Client: My target is a DprA winged helix domain-containing protein from Acidobacteriota: MRTVAKEHVAQPDDGESIDALLRRIIGEYREMPGLCLTAPQAQRLWHLDAAMCDCILAILVDQGFLIRTNRGLYVRRE

My starting binder is a nanobody: DVQLQASGGGSVQAGGSLRLSCVASQNGIKIYAMGWYRQVPGSQRERVALIALGRAHYAGSVEGRFTISRDNAKNSIYLQMNNLKPEDSAVYYCRAIARSGYWGQGTQVTVSS

Predicted structure:
Amino acid sequence: MRTVAKEHVAQPDDGESIDALLRRIIGEYREMPGLCLTAPQAQRLWHLDAAMCDCILAILVDQGFLIRTNRGLYVRRE
Amino acid sequence: DVQLQASGGGSVQAGGSLRLSCVASQNGIKIYAMGWYRQVPGSQRERVALIALGRAHYAGSVEGRFTISRDNAKNSIYLQMNNLKPEDSAVYYCRAIARSGYWGQGTQVTVSS
Repeated sequence: MRTVAKEHVAQPDDGESIDALLRRIIGEYREMPGLCLTAPQAQRLWHLDAAMCDCILAILVDQGFLIRTNRGLYVRRE
Repeated sequence: DVQLQASGGGSVQAGGSLRLSCVASQNGIKIYAMGWYRQVPGSQRERVALIALGRAHYAGSVEGRFTISRDNAKNSIYLQMNNLKPEDSAVYYCRAIARSGYWGQGTQVTVSS
């Protein structure tokens, strides 16, 4: 009865899709405030390819939600 | 609002090259990523190349043949397309990602056998 579609092809983007991803990821950090991820770990956790993951991380760092450490770890700005 | 102006499309023979250009004009909006997508009739747009966090990302089908570059001073990106194949024929779209995604108008690339 339930059908799950998996998409590997580039999808048309709109602002709603980016906003939805951001809200979900911010929510995950609220659930687990000590979450500490490399970019590859974030890709796996968030089910994003490398390109979109880099986009999301760039936004979250610029907005001051995350910090990127010298060692490439993305952590919540306290 | 981000406005995108793309150019450089056209027709070439297989094995040939083309260079696409895209200039973003913006009104104080920070752009986090820019890239190129393509679409053939009846299919969804596919990402061809994207620059984010200073890193270039490519679809597997174009890696080694296409090179994306960005000029931050001009808010421009370029796509150098070498060794073109008929399968590369598509409408190519420039995209900028800020808090929202923005699309340019498409430019047709046609590769003849």

How does it sit on the target?

Consultant: Every structure and outcome here is predicted rather than measured. Numbering is sequential along each chain and follows no antibody scheme.

The nanobody covers a largely helical patch that mixes nonpolar and acidic residues. In CDR1, Lys30 forms a salt bridge with target Asp62, Tyr32 hydrogen-bonds to the same aspartate, and Ala33 rests on target Cys55. CDR2 lies along target Ala50, Ala51, Asp54, Cys55 and Ala58, while CDR3's Ile97 meets target Ile18 and Cys55. From the framework, Arg47 pairs with target Asp49, and Trp103 reaches target Pro12 and Asp13.

Client: The first step is Arg99→Leu/Ser100→Arg. Both original residues graze target Gly15, and Arg99 also brushes target Ile18, Asp19 and Gln63. Does this reduce affinity?

Consultant: No, predicted affinity increases greatly, so this becomes the template, the design that further mutations build on. The pose shifts: Leu99 settles against target Gln63, Tyr32 gains a hydrogen bond to that glutamine, and Ile97 reaches target Met52. Arg100 makes only light contact. Leucine may fit better, but neither mutation can be credited alone.

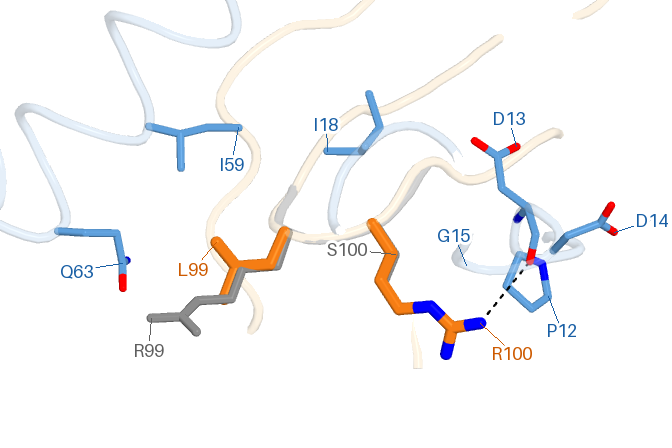
Arg99→Leu/Ser100→Arg near target Asp13, Gly15, Ile18 and Gln63, with the old binder laid onto the new pose, old side chains gray, new ones orange and target residues blue. Only one of the repeated predictions is pictured each time, with dashes for its possible hydrogen bonds; the discussion ignores those that don't recur across predictions.

Client: Binder Tyr32 now hydrogen-bonds to target Asp62 and Gln63, and Arg55 pairs with target Asp54. Does Tyr32→Phe/Arg55→Tyr make a better or a worse binder?

Consultant: A far worse one, by prediction. Phe32 keeps the packing but lacks the hydroxyl for those bonds, Tyr55 only skims target Asp54, and the binder moves. Either polar loss could be responsible.

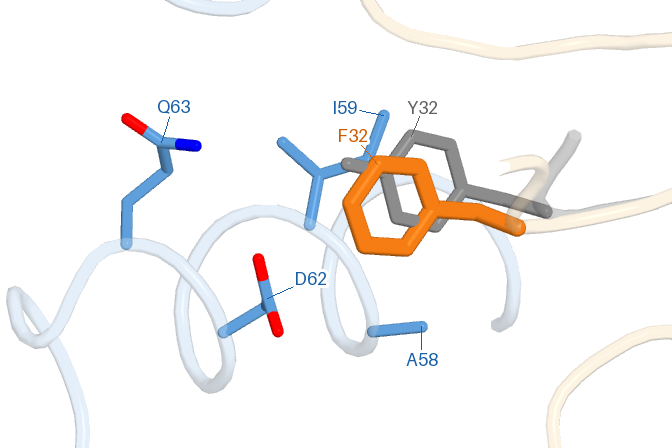
Tyr32→Phe beside target Ala58, Ile59, Asp62 and Gln63.

Client: Binder Gly101 shares a backbone hydrogen bond with target Asp13. Should I prioritize Gly101→Arg?

Consultant: No, predicted binding falls. Arg101 gains a salt bridge to target Asp14 and a bond to target Glu16's backbone, but the pose shifts, losing the original bond and Tyr32's link to target Gln63. The new contacts apparently don't repay that disruption.

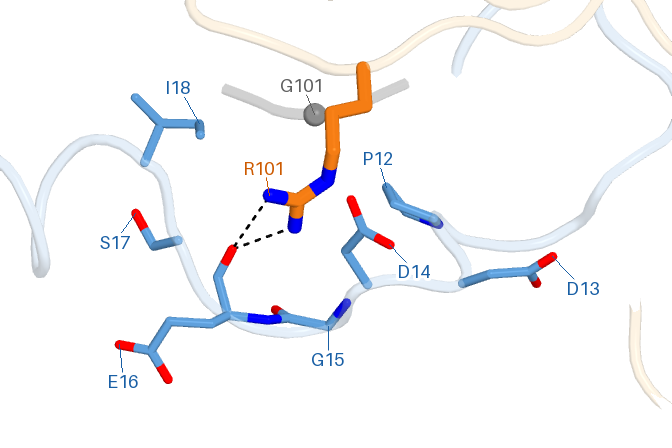
Gly101→Arg beside the target stretch from Pro12 to Ile18.

Client: Binder His57 touches target Ala50 and Ala51 and hydrogen-bonds to target Asp54, while Ala98 grazes target Ile18 and Ile59. Is His57→Leu/Ala98→Phe less sticky?

Consultant: Yes, it is predicted to be much less sticky. No reliable pose emerges, so a lost hydrogen bond or crowding by phenylalanine remains a guess.

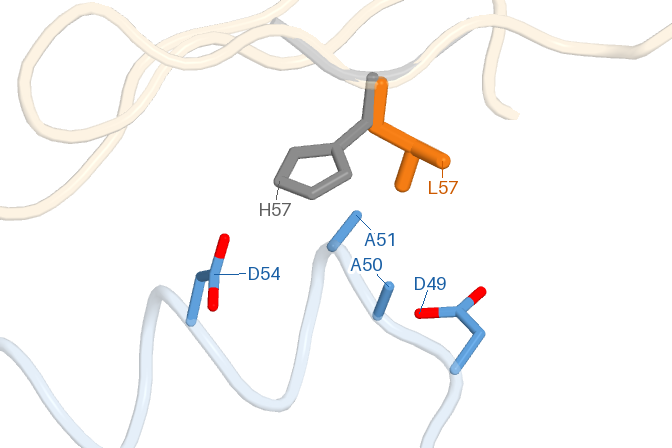
His57→Leu laid onto the earlier pose, near target Asp49, Ala50, Ala51 and Asp54.

Client: Is His57→Met alone, replacing that same partner of target Asp54, an improvement over the template?

Consultant: No, it is a large predicted setback, again without a dependable pose. This suggests that a flexible, nonpolar chain cannot replace histidine's polar ring.

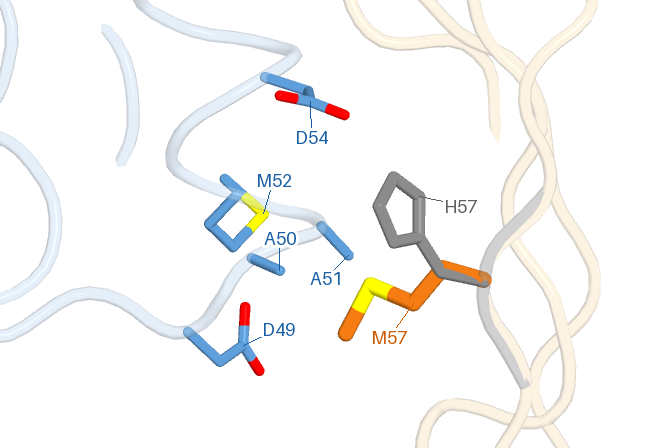
His57→Met laid onto the earlier pose, near target Ala50, Ala51, Met52 and Asp54.

Client: Binder Ala52 rests against target Asp54 and Cys55. How does Ala52→Val change affinity?

Consultant: It is predicted to raise it, and Val52 joins the template. Valine touches the same residues, though the pose shifts and some contacts elsewhere drop away. Its extra methyl groups may fill the space against the helix more snugly.

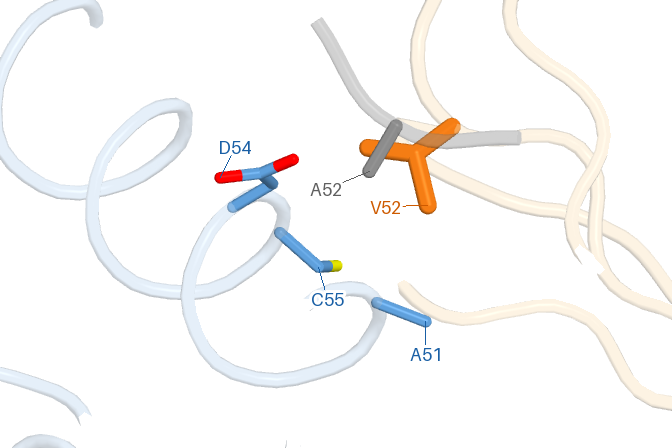
Ala52→Val beside target Ala51, Asp54 and Cys55.

Client: Binder Tyr32 lies on target Ile59 and bonds to target Asp62 and Gln63. Does Tyr32→Arg reduce affinity?

Consultant: Yes, computed affinity drops sharply. Arg32 forms a salt bridge with target Asp62, but the bond to the glutamine goes, as does Lys30's packing on that aspartate. Charge seems a poor substitute for tyrosine's ring and hydroxyl.

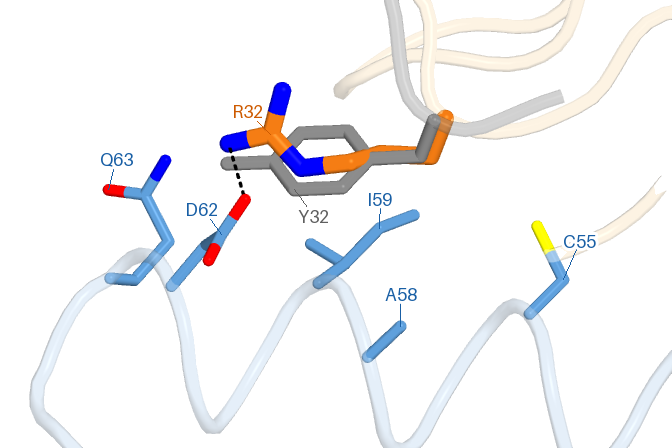
Tyr32→Arg beside target Ile59, Asp62 and Gln63.

Client: In this template, His57 simply rests on target Ala51. Would His57→Ile give a better or a worse binder?

Consultant: A much worse one is predicted, with no trustworthy pose. Since the histidine has no hydrogen bond to the target here, its flat shape may matter as well as its polarity.

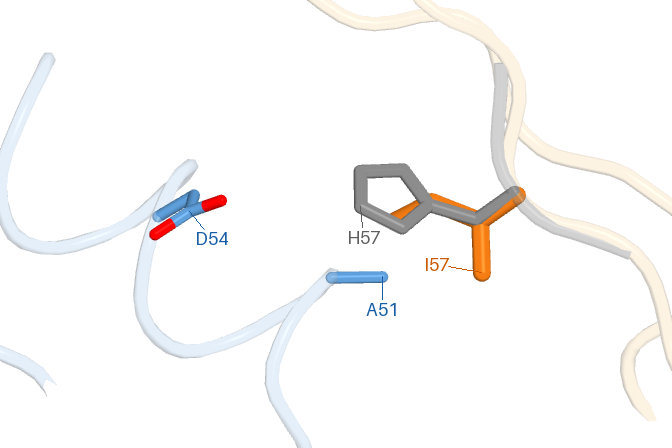
His57→Ile laid onto the earlier pose, near target Ala51 and Asp54.

Client: Binder Arg55 now only brushes target Asp54, and Gly101 skims target Gly15 and Ile18. Does Arg55→Lys/Gly101→Ser deserve priority?

Consultant: No, modelled binding falls. Lys55 finds no lasting contact, Ser101 presses on target Gly15, and Tyr32 loses its bond to target Gln63. That bond also disappears with Gly101→Arg, hinting at the serine, though lysine's shorter reach could contribute.

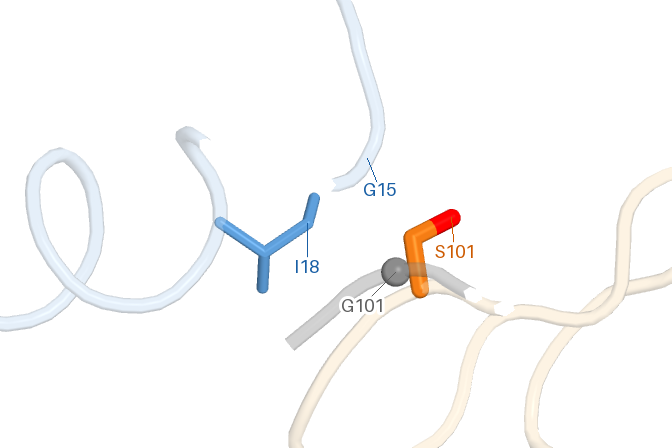
Gly101→Ser beside target Gly15 and Ile18.

Client: Binder Leu50 contacts target Ala51, and Val52 contacts target Asp54 and Cys55. With Leu50→Ile/Val52→Ile, does the binder become less sticky?

Consultant: Yes, less sticky in the predictions. The pose shifts, Ile50 loses steady contact, and Ile52 trades target Asp54 for target Ala51. Shape seems to count even among similar hydrophobic residues.

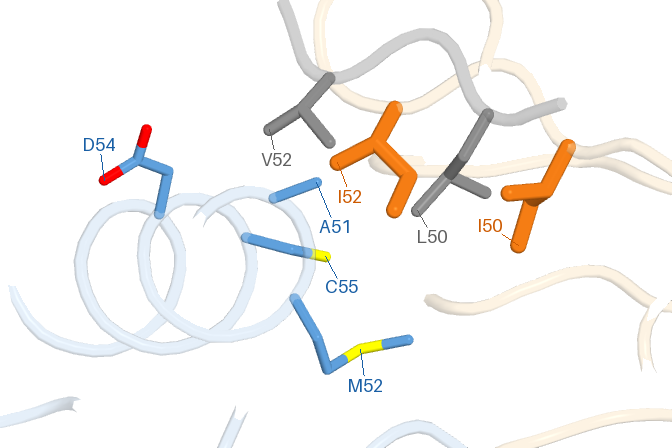
Leu50→Ile/Val52→Ile beside target Ala51, Met52, Asp54 and Cys55.

Client: Binder Gly54 has no stable contact with the target. Does Gly54→Asp improve on the template?

Consultant: Yes, predicted binding improves, and the mutation is carried forward. The new aspartate makes no stable contact either. Binder His57 gains packing on the target's Asp54 while Leu53 eases off target Ala58, but these contacts don't clearly explain the gain.

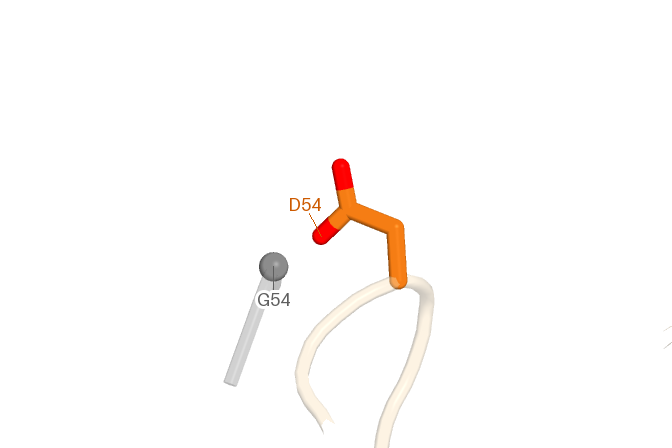
Gly54→Asp on the binder, with no target residue close enough to draw.

Client: Binder Arg100 just grazes target Ile18. What does Arg100→Lys do to affinity?

Consultant: It is expected to leave it about unchanged, so the template keeps arginine. Lysine offers the same charge and the same glancing contact.

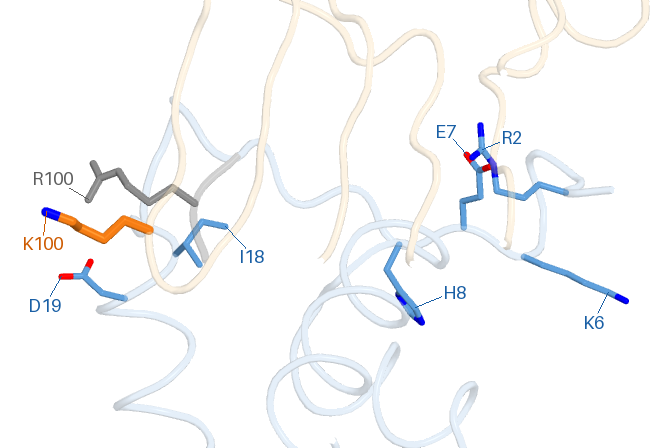
Arg100→Lys near target Lys6, Glu7, Ile18 and Asp19.

Client: The template's Arg55 again has its salt bridge to target Asp54. Does Arg55→Phe reduce affinity?

Consultant: Yes, predicted affinity decreases. Phe55 holds no steady contact, and extra packing by binder Leu53 and His57 apparently cannot make up for the missing charge pair.

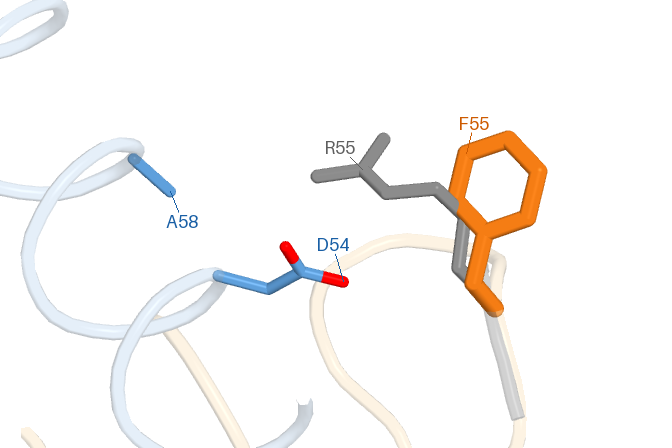
Arg55→Phe near target Asp54 and Ala58.

Client: Returning to that light touch on target Ile18, does Arg100→Thr make the binder better or worse?

Consultant: Neither; predicted binding is comparable, and the template stands. Threonine brushes the same residue, so positive charge seems unnecessary here.

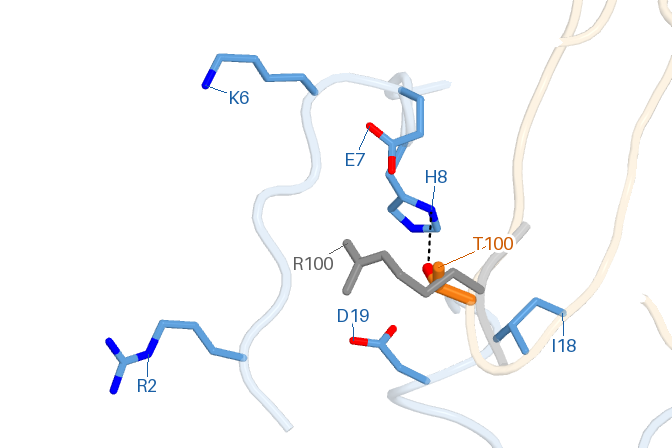
Arg100→Thr near target Lys6, Glu7, Ile18 and Asp19.

Client: Binder Ala33 sits against target Cys55. Should I prioritize Ala33→Val?

Consultant: No, computed binding falls steeply, and no convincing pose remains. There may be room for only a methyl group.

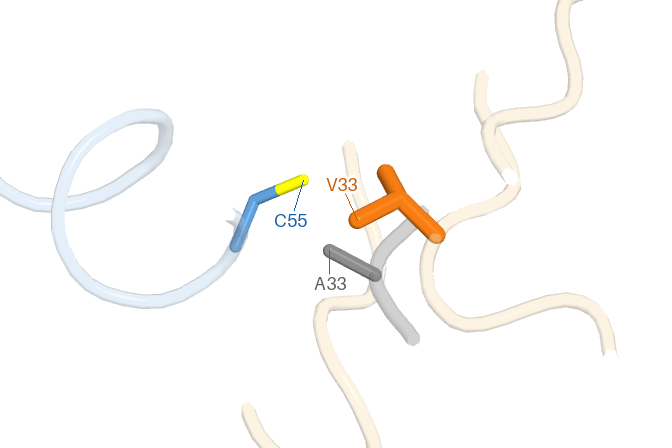
Ala33→Val laid onto the earlier pose, beside target Cys55.

Client: Binder Val52 still lies against target Asp54 and Cys55. Does Val52→Ile on its own make the binder less sticky?

Consultant: Yes, it is modelled as less sticky. Ile52 keeps both contacts and adds target Ala51, but His57 no longer packs against target Asp54. The extra carbon may crowd its neighbour.

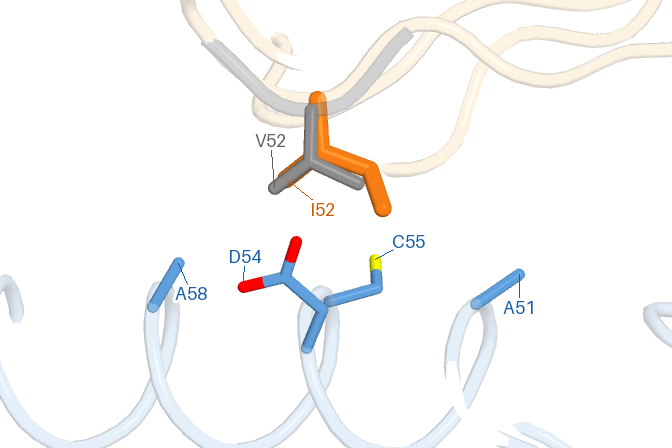
Val52→Ile beside target Ala51, Asp54, Cys55 and Ala58.

Client: Next to that valine, binder Leu53 only skims target Ala58. Is Val52→Tyr/Leu53→Trp an improvement?

Consultant: No, predicted binding is far weaker. Tyr52 hydrogen-bonds to target Asp54 but leaves target Cys55, and His57 loses its hold on the aspartate. Trp53 still only skims. Added bulk probably displaces the histidine, though the two effects can't be separated.

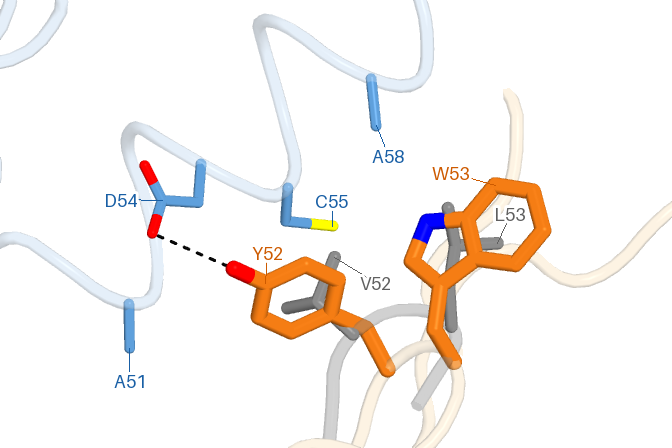
Val52→Tyr/Leu53→Trp beside target Ala51, Asp54, Cys55 and Ala58.

Client: Binder Tyr32 bonds to target Asp62 and Gln63, and Gly101 brushes target Ile18. How does Tyr32→Phe/Gly101→Leu change affinity?

Consultant: It is predicted to lower it greatly. Leu101 gains packing on target Ile18, but both hydrogen bonds vanish, the pose shifts, and Leu99 leaves target Gln63. Both Phe32 variants fare badly, which points to the hydroxyl, although neither isolates it.

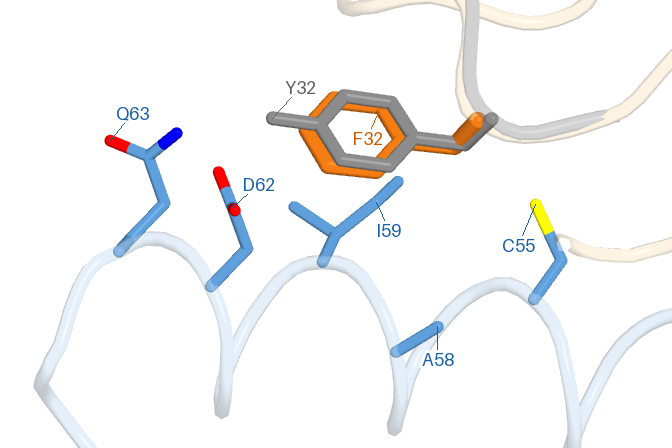
Tyr32→Phe beside target Cys55, Ile59, Asp62 and Gln63.

Client: Which design is best overall?

Consultant: The one carrying Ala52→Val/Gly54→Asp/Arg99→Leu/Ser100→Arg. It is predicted to bind far better than the start, with a confidently modelled interface: DVQLQASGGGSVQAGGSLRLSCVASQNGIKIYAMGWYRQVPGSQRERVALIVLDRAHYAGSVEGRFTISRDNAKNSIYLQMNNLKPEDSAVYYCRAIALRGYWGQGTQVTVSS

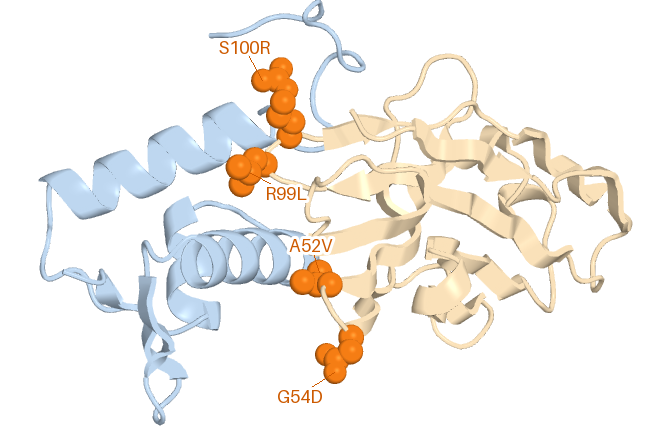
The whole final complex, with the target pale blue, the binder pale orange and side chains that differ from the start as orange spheres.

Client: So what does this target want from a binder?

Consultant: The predictions favor closely fitted nonpolar packing, ringed by partners for the target's acids. Binder Ala33, Leu50, Val52 and Ile97 cover target Ile18, Ala51, Met52 and Cys55. Around them, Lys30 pairs with target Asp62, Arg55 with target Asp54, Arg47 with target Asp49 and Asp13, and Arg95 with target Asp13, though of these four only Arg55 is probed by mutation.

They also favor two polar rings: Tyr32, bonding to target Asp62 and Gln63, and His57, bonding to target Asp54. Leucine appears to suit binder position 99, and aspartate helps at 54 for unclear reasons. Position 100 accepts arginine, lysine or threonine.

On the binder, the predictions argue against going larger than alanine at 33 or valine at 52, putting aliphatic chains at 57, or replacing Tyr32, Arg55 or Gly101. Even a new salt bridge can be a poor trade when it costs existing hydrogen bonds.